# A nanobody against a bacterial PE-PGRS family protein

The starting design is a nanobody (VHH) that rests all three of its binding loops on a bacterial PE-PGRS family protein. CDR3 runs along a target strand, CDR1 covers the loop that follows that strand, and CDR2 sits on the end of a helix.

Target sequence: MITVNVKPGSKKGPLVQTHDDGTLTIYVPERAVDGKANEAVTKLLAAHLGVPKSRLELVSGATARVKRFRVTP

Starting nanobody: EVQLVESGGGLVQPGGSLRLSCAASGFWFRFFVMSWVRQAPGKGLEWIGRIFTLGRTKYNPSLQSLVTISRDNSKNTLYLQMNSLRAEDTATYYCAREEGIRGGMDYWGQGTTVTVSS

Predicted starting complex, target first:
Amino acid sequence: MITVNVKPGSKKGPLVQTHDDGTLTIYVPERAVDGKANEAVTKLLAAHLGVPKSRLELVSGATARVKRFRVTP
Amino acid sequence: EVQLVESGGGLVQPGGSLRLSCAASGFWFRFFVMSWVRQAPGKGLEWIGRIFTLGRTKYNPSLQSLVTISRDNSKNTLYLQMNSLRAEDTATYYCAREEGIRGGMDYWGQGTTVTVSS
């Protein structure tokens, strides 16, 4: 389970920041429209993990800034 | 406090192999992209490669045939395997923690020195 704090509509993005406690902040320029921001976040997380997007499942937080993902086999 | 401690350097014969280790502490190692970087005497920094959190790697194309990066998240340890070493591989080798995509490298180890003596 991976916890991501999303900063949508951000000029900093695309950017992944890993904190000392292992949680992530992901900045995306896309606004907080669910389908667009969520897709951008998933793309960046997949790149950060080094896996294809198809191995990521959004478990919770589809409409929230704090999202939790699972990496599937 | 974040600590990265490299080890395994030393004198090696040309054509030889060497495995370097980087012991990590003070942070959740498994969540970080990690890199190896080297600096030959009198030269600039040369990026060797990176290993993503789940083990996929990317390498500097000029070094790809020489090196393999691996990690053991249960031991908080990063590895660099080097083979077919030549004199030009003499350098100080550093491990570095990457902040994330476009975040750069925020912590570096002290380095371990590899000398390839012909």
């Amino acid at each position: 389970m991976i916890t991501v704090n999303v900063k949508p509509g951000s000029k900093k993005g695309p950017l992944v920041q890993t904190h000392d406690d292992g949680t992530l902040t992901i900045y995306v320029p896309e606004r907080a429209v669910d389908g667009k921001a969520n897709e951008a976040v998933t793309k960046l997380l997949a790149a950060h993990l080094g896996v294809p997007k198809s191995r990521l499942e959004l478990v919770s937080g589809a409409t929230a800034r704090v999202k939790r993902f699972r990496v599937t086999p | 406090e974040v600590q990265l401690v490299e080890s395994g350097g030393g004198l090696v014969q040309p054509g030889g192999s060497l495995r370097l280790s980087c012991a990590a502490s003070g942070f959740w190692f498994r969540f970080f992209v990690m890199s190896w970087v080297r600096q030959a005497p009198g030269k600039g920094l040369e990026w060797i490669g990176r290993i993503f959190t789940l083990g996929r790697t990317k390498y500097n194309p000029s070094l790809q045939s020489l090196v393999t990066i691996s990690r053991d998240n249960s031991k908080n340890t990063l590895y660099l395997q080097m083979n077919s070493l030549r004199a030009e591989d003499t350098a100080t080798y550093y491990c570095a923690r990457e902040e994330g995509i476009r975040g750069g490298m925020d912590y570096w180890g002290q380095g371990t020195t590899v000398t390839v003596s012909s």

Numbering is sequential along each chain and follows no antibody scheme. In CDR3, Glu99 and Ile101 form backbone hydrogen bonds with target Thr18 and Val16, while Arg97 makes a salt bridge with target Asp20. The CDR1 aromatics Trp28, Phe31 and Phe32 lie against the target from Thr18 to Gly22. In CDR2, Phe52, Leu54 and Arg56 cover target Ala47 through Val51.

All structures and binding effects described here are computed predictions, not laboratory measurements. Each candidate makes one edit to the running best, which at first is the starting design.

## CDR3 along the target strand

What happens with Glu99→His? The binder's glutamate touches and hydrogen-bonds to target Gln17, and its backbone bonds to Thr18.

Predicted affinity is about the same, so the starting design stays. Histidine loses the hydrogen bond to Gln17 but still touches that residue and keeps the bonds to Thr18. This suggests that the position contributes mainly through its backbone.

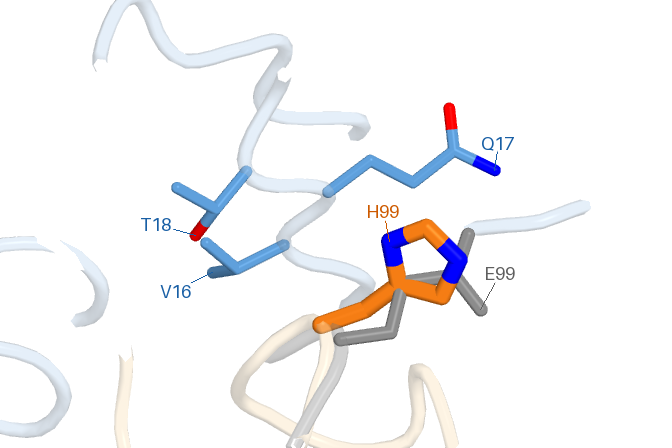
Glu99→His beside target Val16, Gln17 and Thr18, with the old side chain in gray, the new one in orange and target residues in blue. Here and below, any dashes link polar atoms that lie close in one sampled model; the text goes by what most predictions agree on, which may be fewer bonds.

How does Ile101→Pro fare? The binder's isoleucine pairs its backbone with target Val16 and nestles against Val16, Leu44, Ala47 and His48.

This candidate is expected to be a weaker binder and is set aside. It has no reliable modelled pose from which to read contacts. Proline lacks a backbone NH and restricts the chain's shape, so it probably disturbs the pairing with the strand.

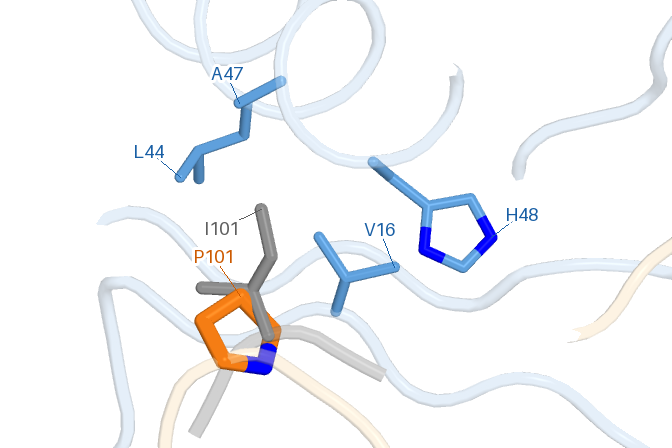
Ile101→Pro with target Val16, Leu44, Ala47 and His48.

## Around the target helix

What does Phe52→Leu do in CDR2? The phenylalanine lies across target Ala47, His48, Leu49 and Gly50.

Predicted binding is weaker, and phenylalanine stays. The candidate cannot be placed on the target with confidence. Leucine is also hydrophobic, but its smaller, branched shape may cover the helix end less well than a flat ring.

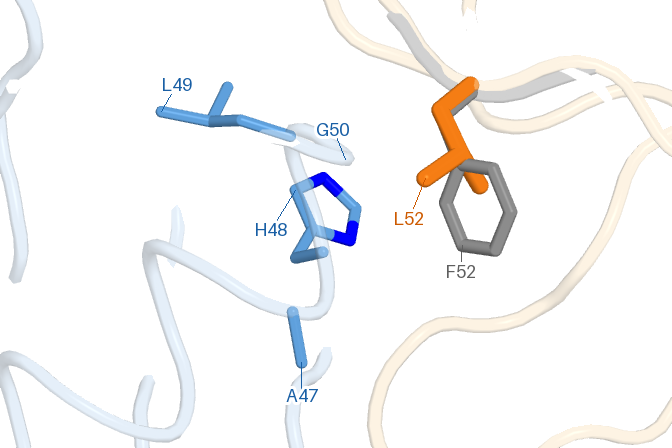
Phe52→Leu, with the variant laid onto the earlier design's pose, beside target Ala47, His48, Leu49 and Gly50.

What follows from Val33→Ile in CDR1, where the valine only grazes target His48?

Predicted affinity increases, and this candidate becomes the running best. Isoleucine, longer by one carbon, now rests against His48, which probably fills a small gap. Elsewhere, binder Glu99 loses its hydrogen bond and packing with target Gln17, another sign that those contacts are dispensable.

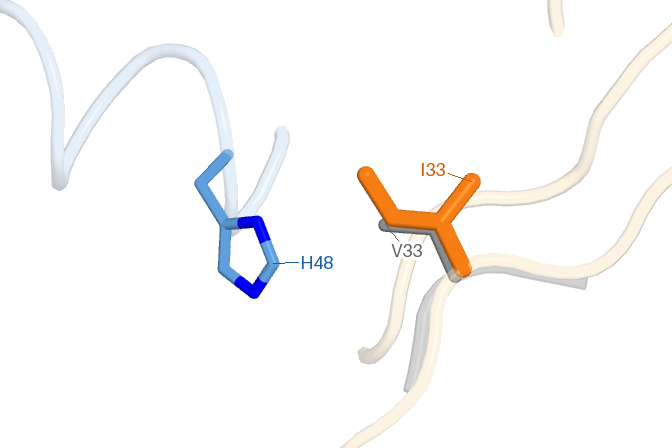
Val33→Ile next to target His48.

How does the design respond to Gly100→Thr? This CDR3 glycine makes only faint contact with target Val16, Thr18 and His48.

The candidate scores far below the running best and is dropped. No dependable pose emerges. Glycine sits where the target's strand and helix meet, so there may be no room for a side chain, or the loop may need glycine's unusual backbone freedom.

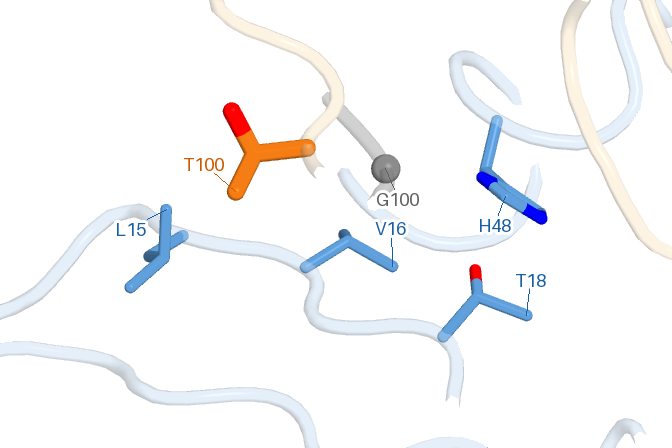
Gly100→Thr among target Leu15, Val16, Thr18 and His48.

## The acidic loop and the helix end

What is the effect of Arg97→Asn in CDR3? The arginine forms the salt bridge with target Asp20.

Predicted affinity decreases sharply, so arginine is kept. The modelled complex is too uncertain to give new contacts. Asparagine is short and neutral, which makes loss of the charge pair a likely cause.

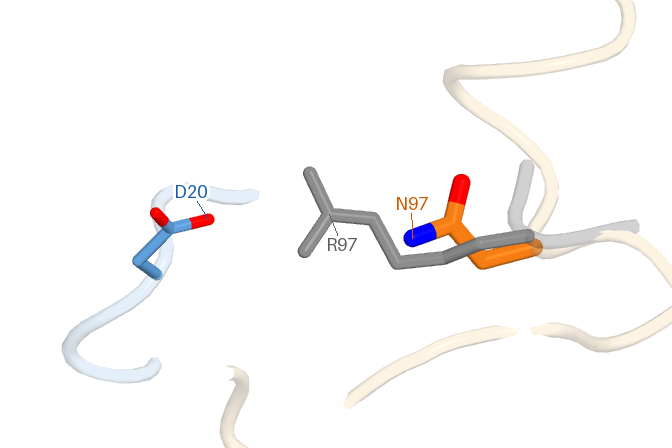
Arg97→Asn near target Asp20, with the variant laid onto the earlier design's pose.

Where does Thr53→Val rank? The CDR2 threonine just brushes target His48 and Leu49.

It scores far above the running best and takes its place, carrying Ile33 along. Valine settles against both target residues, and binder Leu54 regains a backbone hydrogen bond to target Leu49 seen in the starting design. The edit swaps a hydroxyl for a methyl with little change in shape. A nonpolar group probably suits this spot because burying it sacrifices no hydrogen bonds to water.

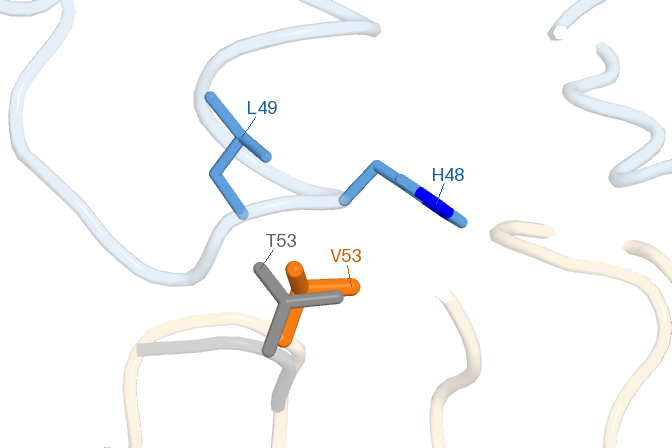
Thr53→Val beside target His48 and Leu49.

What comes of Arg56→Gln, at a CDR2 position that leans on target Gly50?

Predicted binding is essentially unchanged, and the running best stands. Glutamine touches Gly50 just as arginine does, so the positive charge seems to add little here.

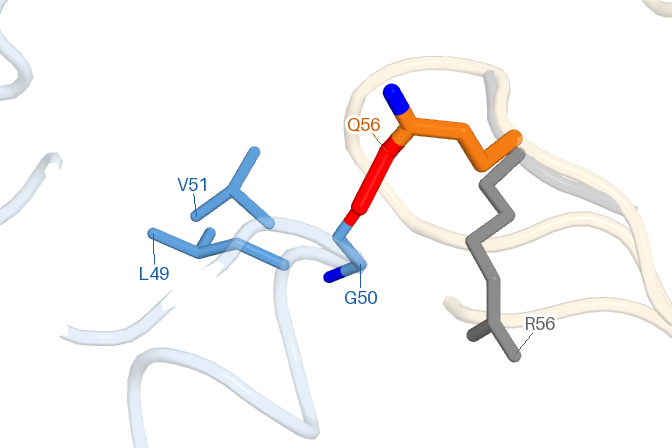
Arg56→Gln with target Leu49, Gly50 and Val51.

How does Arg97→Lys compare? It replaces the binder's salt-bridge partner for target Asp20 with another positive residue.

The candidate is expected to be a much weaker binder and is not kept. Lysine finds no lasting contact with the target. Binder Trp28 now touches Asp20 but loses its backbone bond to it and its contact with Asp21, while binder Phe32 leaves target His19. Binder Glu99 recovers its hydrogen bond to target Gln17. Charge alone appears insufficient: arginine's reach and flat, forked tip may hold Asp20 where CDR1 can also engage it.

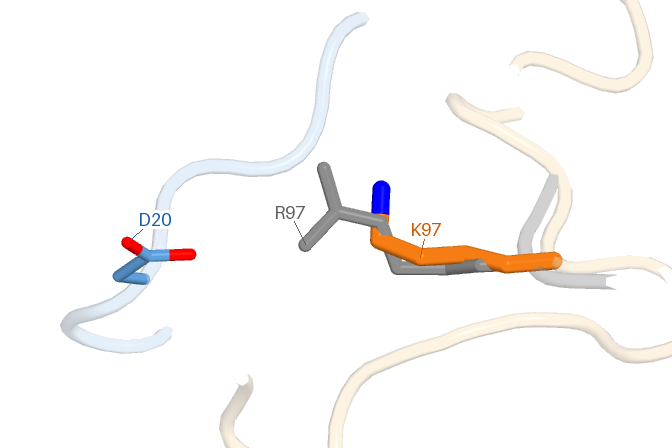
Arg97→Lys near target Asp20.

What does Val53→Lys bring, given that the binder's valine sits against target His48 and Leu49?

Predicted binding is far weaker, and valine remains. There is no trustworthy pose to inspect. A long, charged side chain is probably hard to bury here, in keeping with the preference for valine over polar threonine.

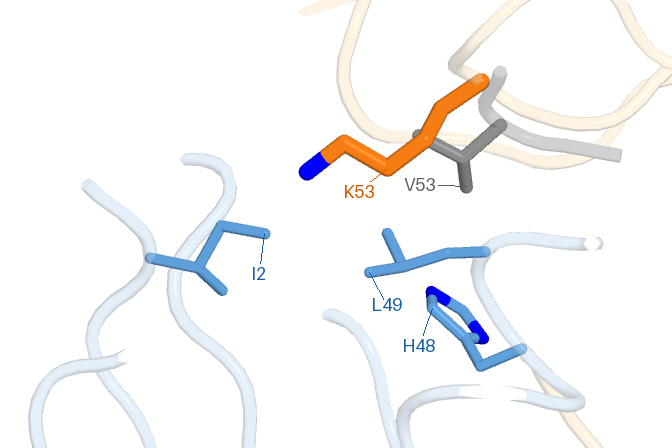
Val53→Lys with target Ile2, His48 and Leu49.

What about Phe52→Ser? In the running best, this binder ring rests on target Gly50.

Predicted affinity decreases steeply, and the edit is discarded. The candidate's position on the target is uncertain. With both leucine and serine scoring below phenylalanine, the ring's broad surface seems to matter, whether for covering the target or for supporting CDR2.

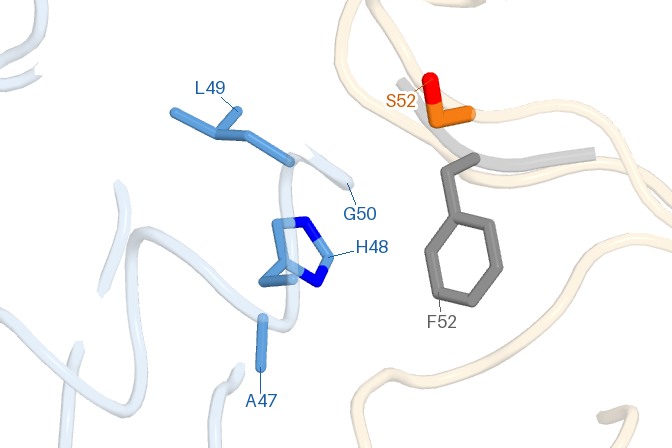
Phe52→Ser beside target Ala47, His48, Leu49 and Gly50.

## Side chains across the three binder loops

How does Trp28→Ala turn out? The CDR1 tryptophan touches target Asp21 and makes a backbone-to-backbone hydrogen bond with Asp20.

This candidate is expected to be a stronger binder and becomes the running best, adding Ala28 to Ile33 and Val53. Alanine keeps both interactions, so the contacts do not explain the gain. Possibly a bulky ring is awkward to accommodate beside this acidic loop.

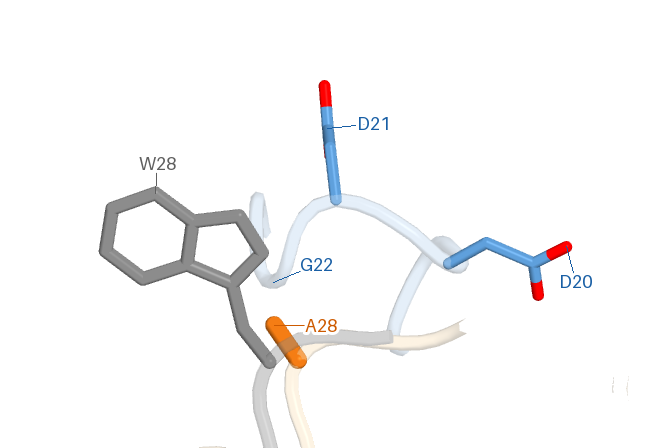
Trp28→Ala with target Asp20, Asp21 and Gly22.

What changes with Ile101→Phe? The binder's isoleucine now contacts target Val16, Ala47 and His48 and still pairs its backbone with Val16.

The candidate scores about level with the running best, so isoleucine stays. Phenylalanine preserves those interactions, reaches target Leu44 and adds a backbone hydrogen bond to His48. Extra contacts therefore need not raise predicted affinity. Taken with the proline result, this suggests that either large hydrophobic residue serves while the backbone pairing survives.

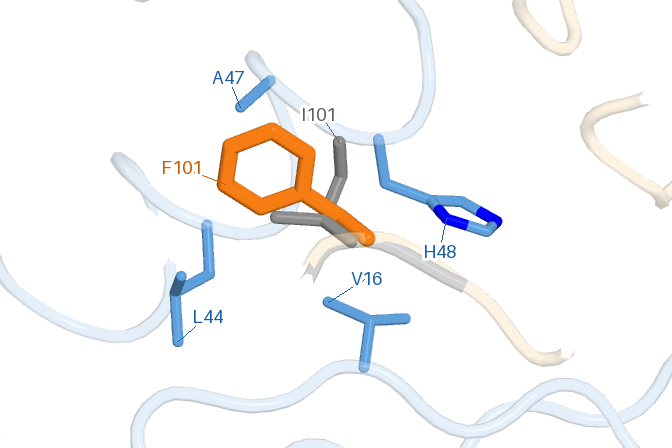
Ile101→Phe among target Val16, Leu44, Ala47 and His48.

Where does Arg56→Thr leave the design? The binder's arginine lies against target Gly50.

Predicted affinity holds about steady, and the edit is not carried forward. Threonine trades that packing for a hydrogen bond to the Gly50 backbone. Since arginine, glutamine and threonine perform alike, the position appears tolerant of different polar side chains.

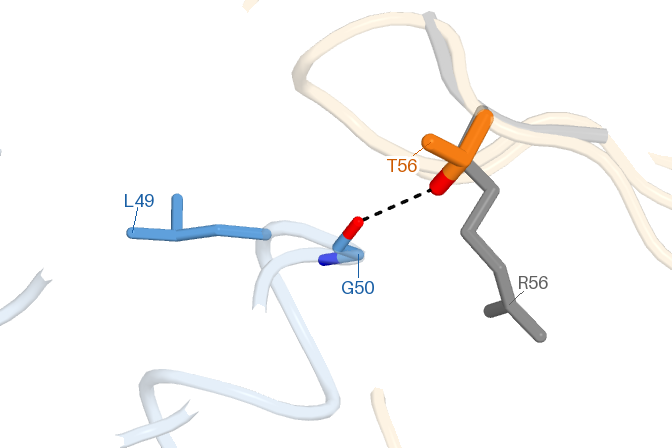
Arg56→Thr beside target Leu49 and Gly50.

What results from Phe27→Tyr in CDR1, where the phenylalanine touches target Asp20?

There is little change in predicted binding, and the running best is retained. Tyrosine makes the same contact, and its added hydroxyl apparently finds no useful partner on the target.

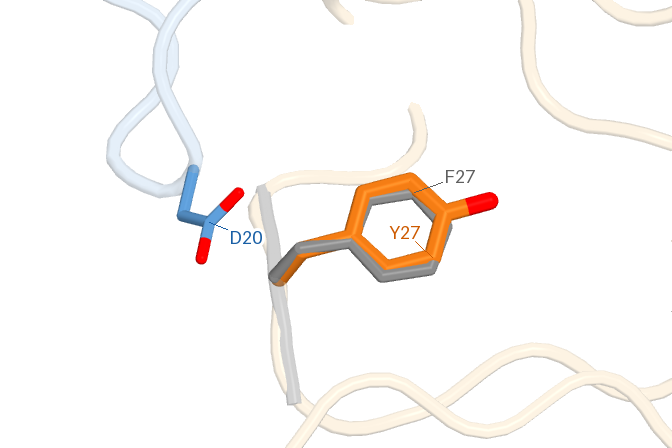
Phe27→Tyr next to target Asp20.

## The CDR3 glycines beside the strand

How does Gly103→Tyr perform? The binder's glycine has only a glancing contact with target Leu15.

It scores below the running best and is set aside. Tyrosine spreads over target Leu15, Val16 and Gln17. Binder Arg102 loses its own contact with Leu15, while binder Leu54 picks up target Val71. The ring may displace its neighbour or strain the loop, at a cost that outweighs the new packing.

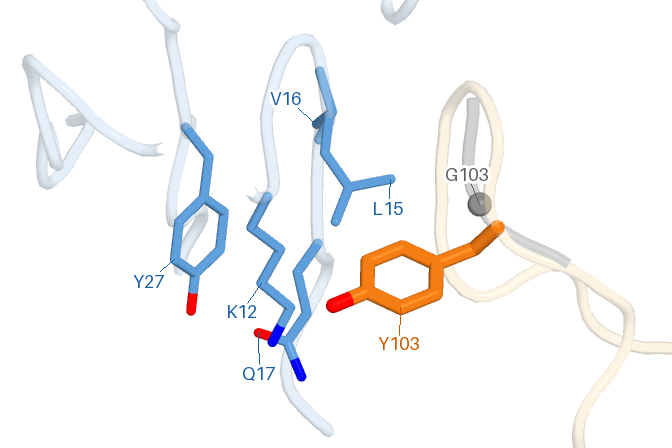
Gly103→Tyr with target Lys12, Leu15, Val16, Gln17 and Tyr27.

What does Gly100→Met do at the binder glycine that lightly meets target Val16, Thr18 and His48?

Predicted affinity decreases greatly, so glycine stays. Methionine reaches target Leu15 and binder Leu54 gains contact with target Val71, but the backbone bonds from binder Glu99 to Thr18 and from binder Ile101 to Val16 disappear. As threonine also fares poorly, a side chain here probably pries CDR3 away from the strand.

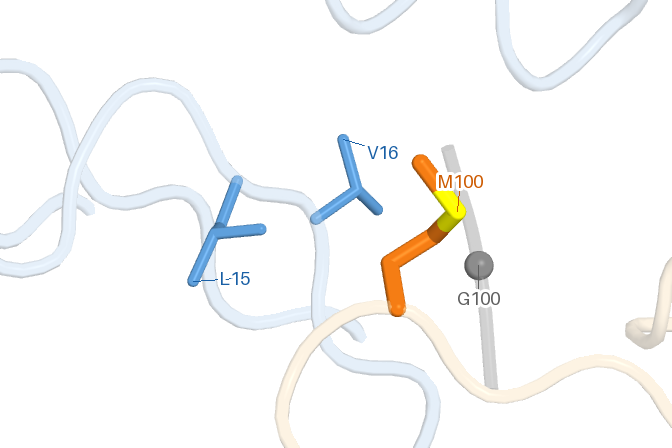
Gly100→Met, with the old binder laid onto the new pose, beside target Leu15 and Val16.

## The whole interface

The best design overall carries Trp28→Ala/Val33→Ile/Thr53→Val. It is expected to be a much stronger binder than the starting design, and its interface is modelled with confidence.

Final nanobody: EVQLVESGGGLVQPGGSLRLSCAASGFAFRFFIMSWVRQAPGKGLEWIGRIFVLGRTKYNPSLQSLVTISRDNSKNTLYLQMNSLRAEDTATYYCAREEGIRGGMDYWGQGTTVTVSS

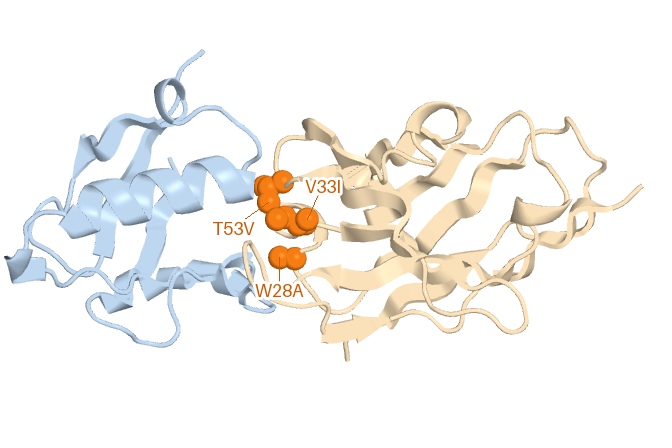
The final complex, with the target in pale blue, the binder in pale orange and side chains that differ from the start as orange spheres.

Along the target strand, the predictions favor a CDR3 whose backbone pairs with Thr18 and Val16 through binder positions 99 and 101. Position 99 accepts glutamate or histidine, position 101 suits a large hydrophobic residue such as isoleucine or phenylalanine, and glycine is preferred at 100 and 103.

At the acidic loop, they favor binder Arg97 paired with target Asp20, with alanine preferred to tryptophan at binder position 28 and aromatic rings at 27, 31 and 32 lying alongside. At the helix end, they favor close nonpolar packing: binder Ile33 on target His48, Val53 on His48 and Leu49, and Phe52 over Ala47 and Gly50. Binder position 56 leaves room for choice among polar residues.

The predictions argue against a side chain at binder position 100, proline at 101, a bulky ring at 103, a smaller residue at 52, a polar or charged one at 53, and replacing Arg97, even with lysine.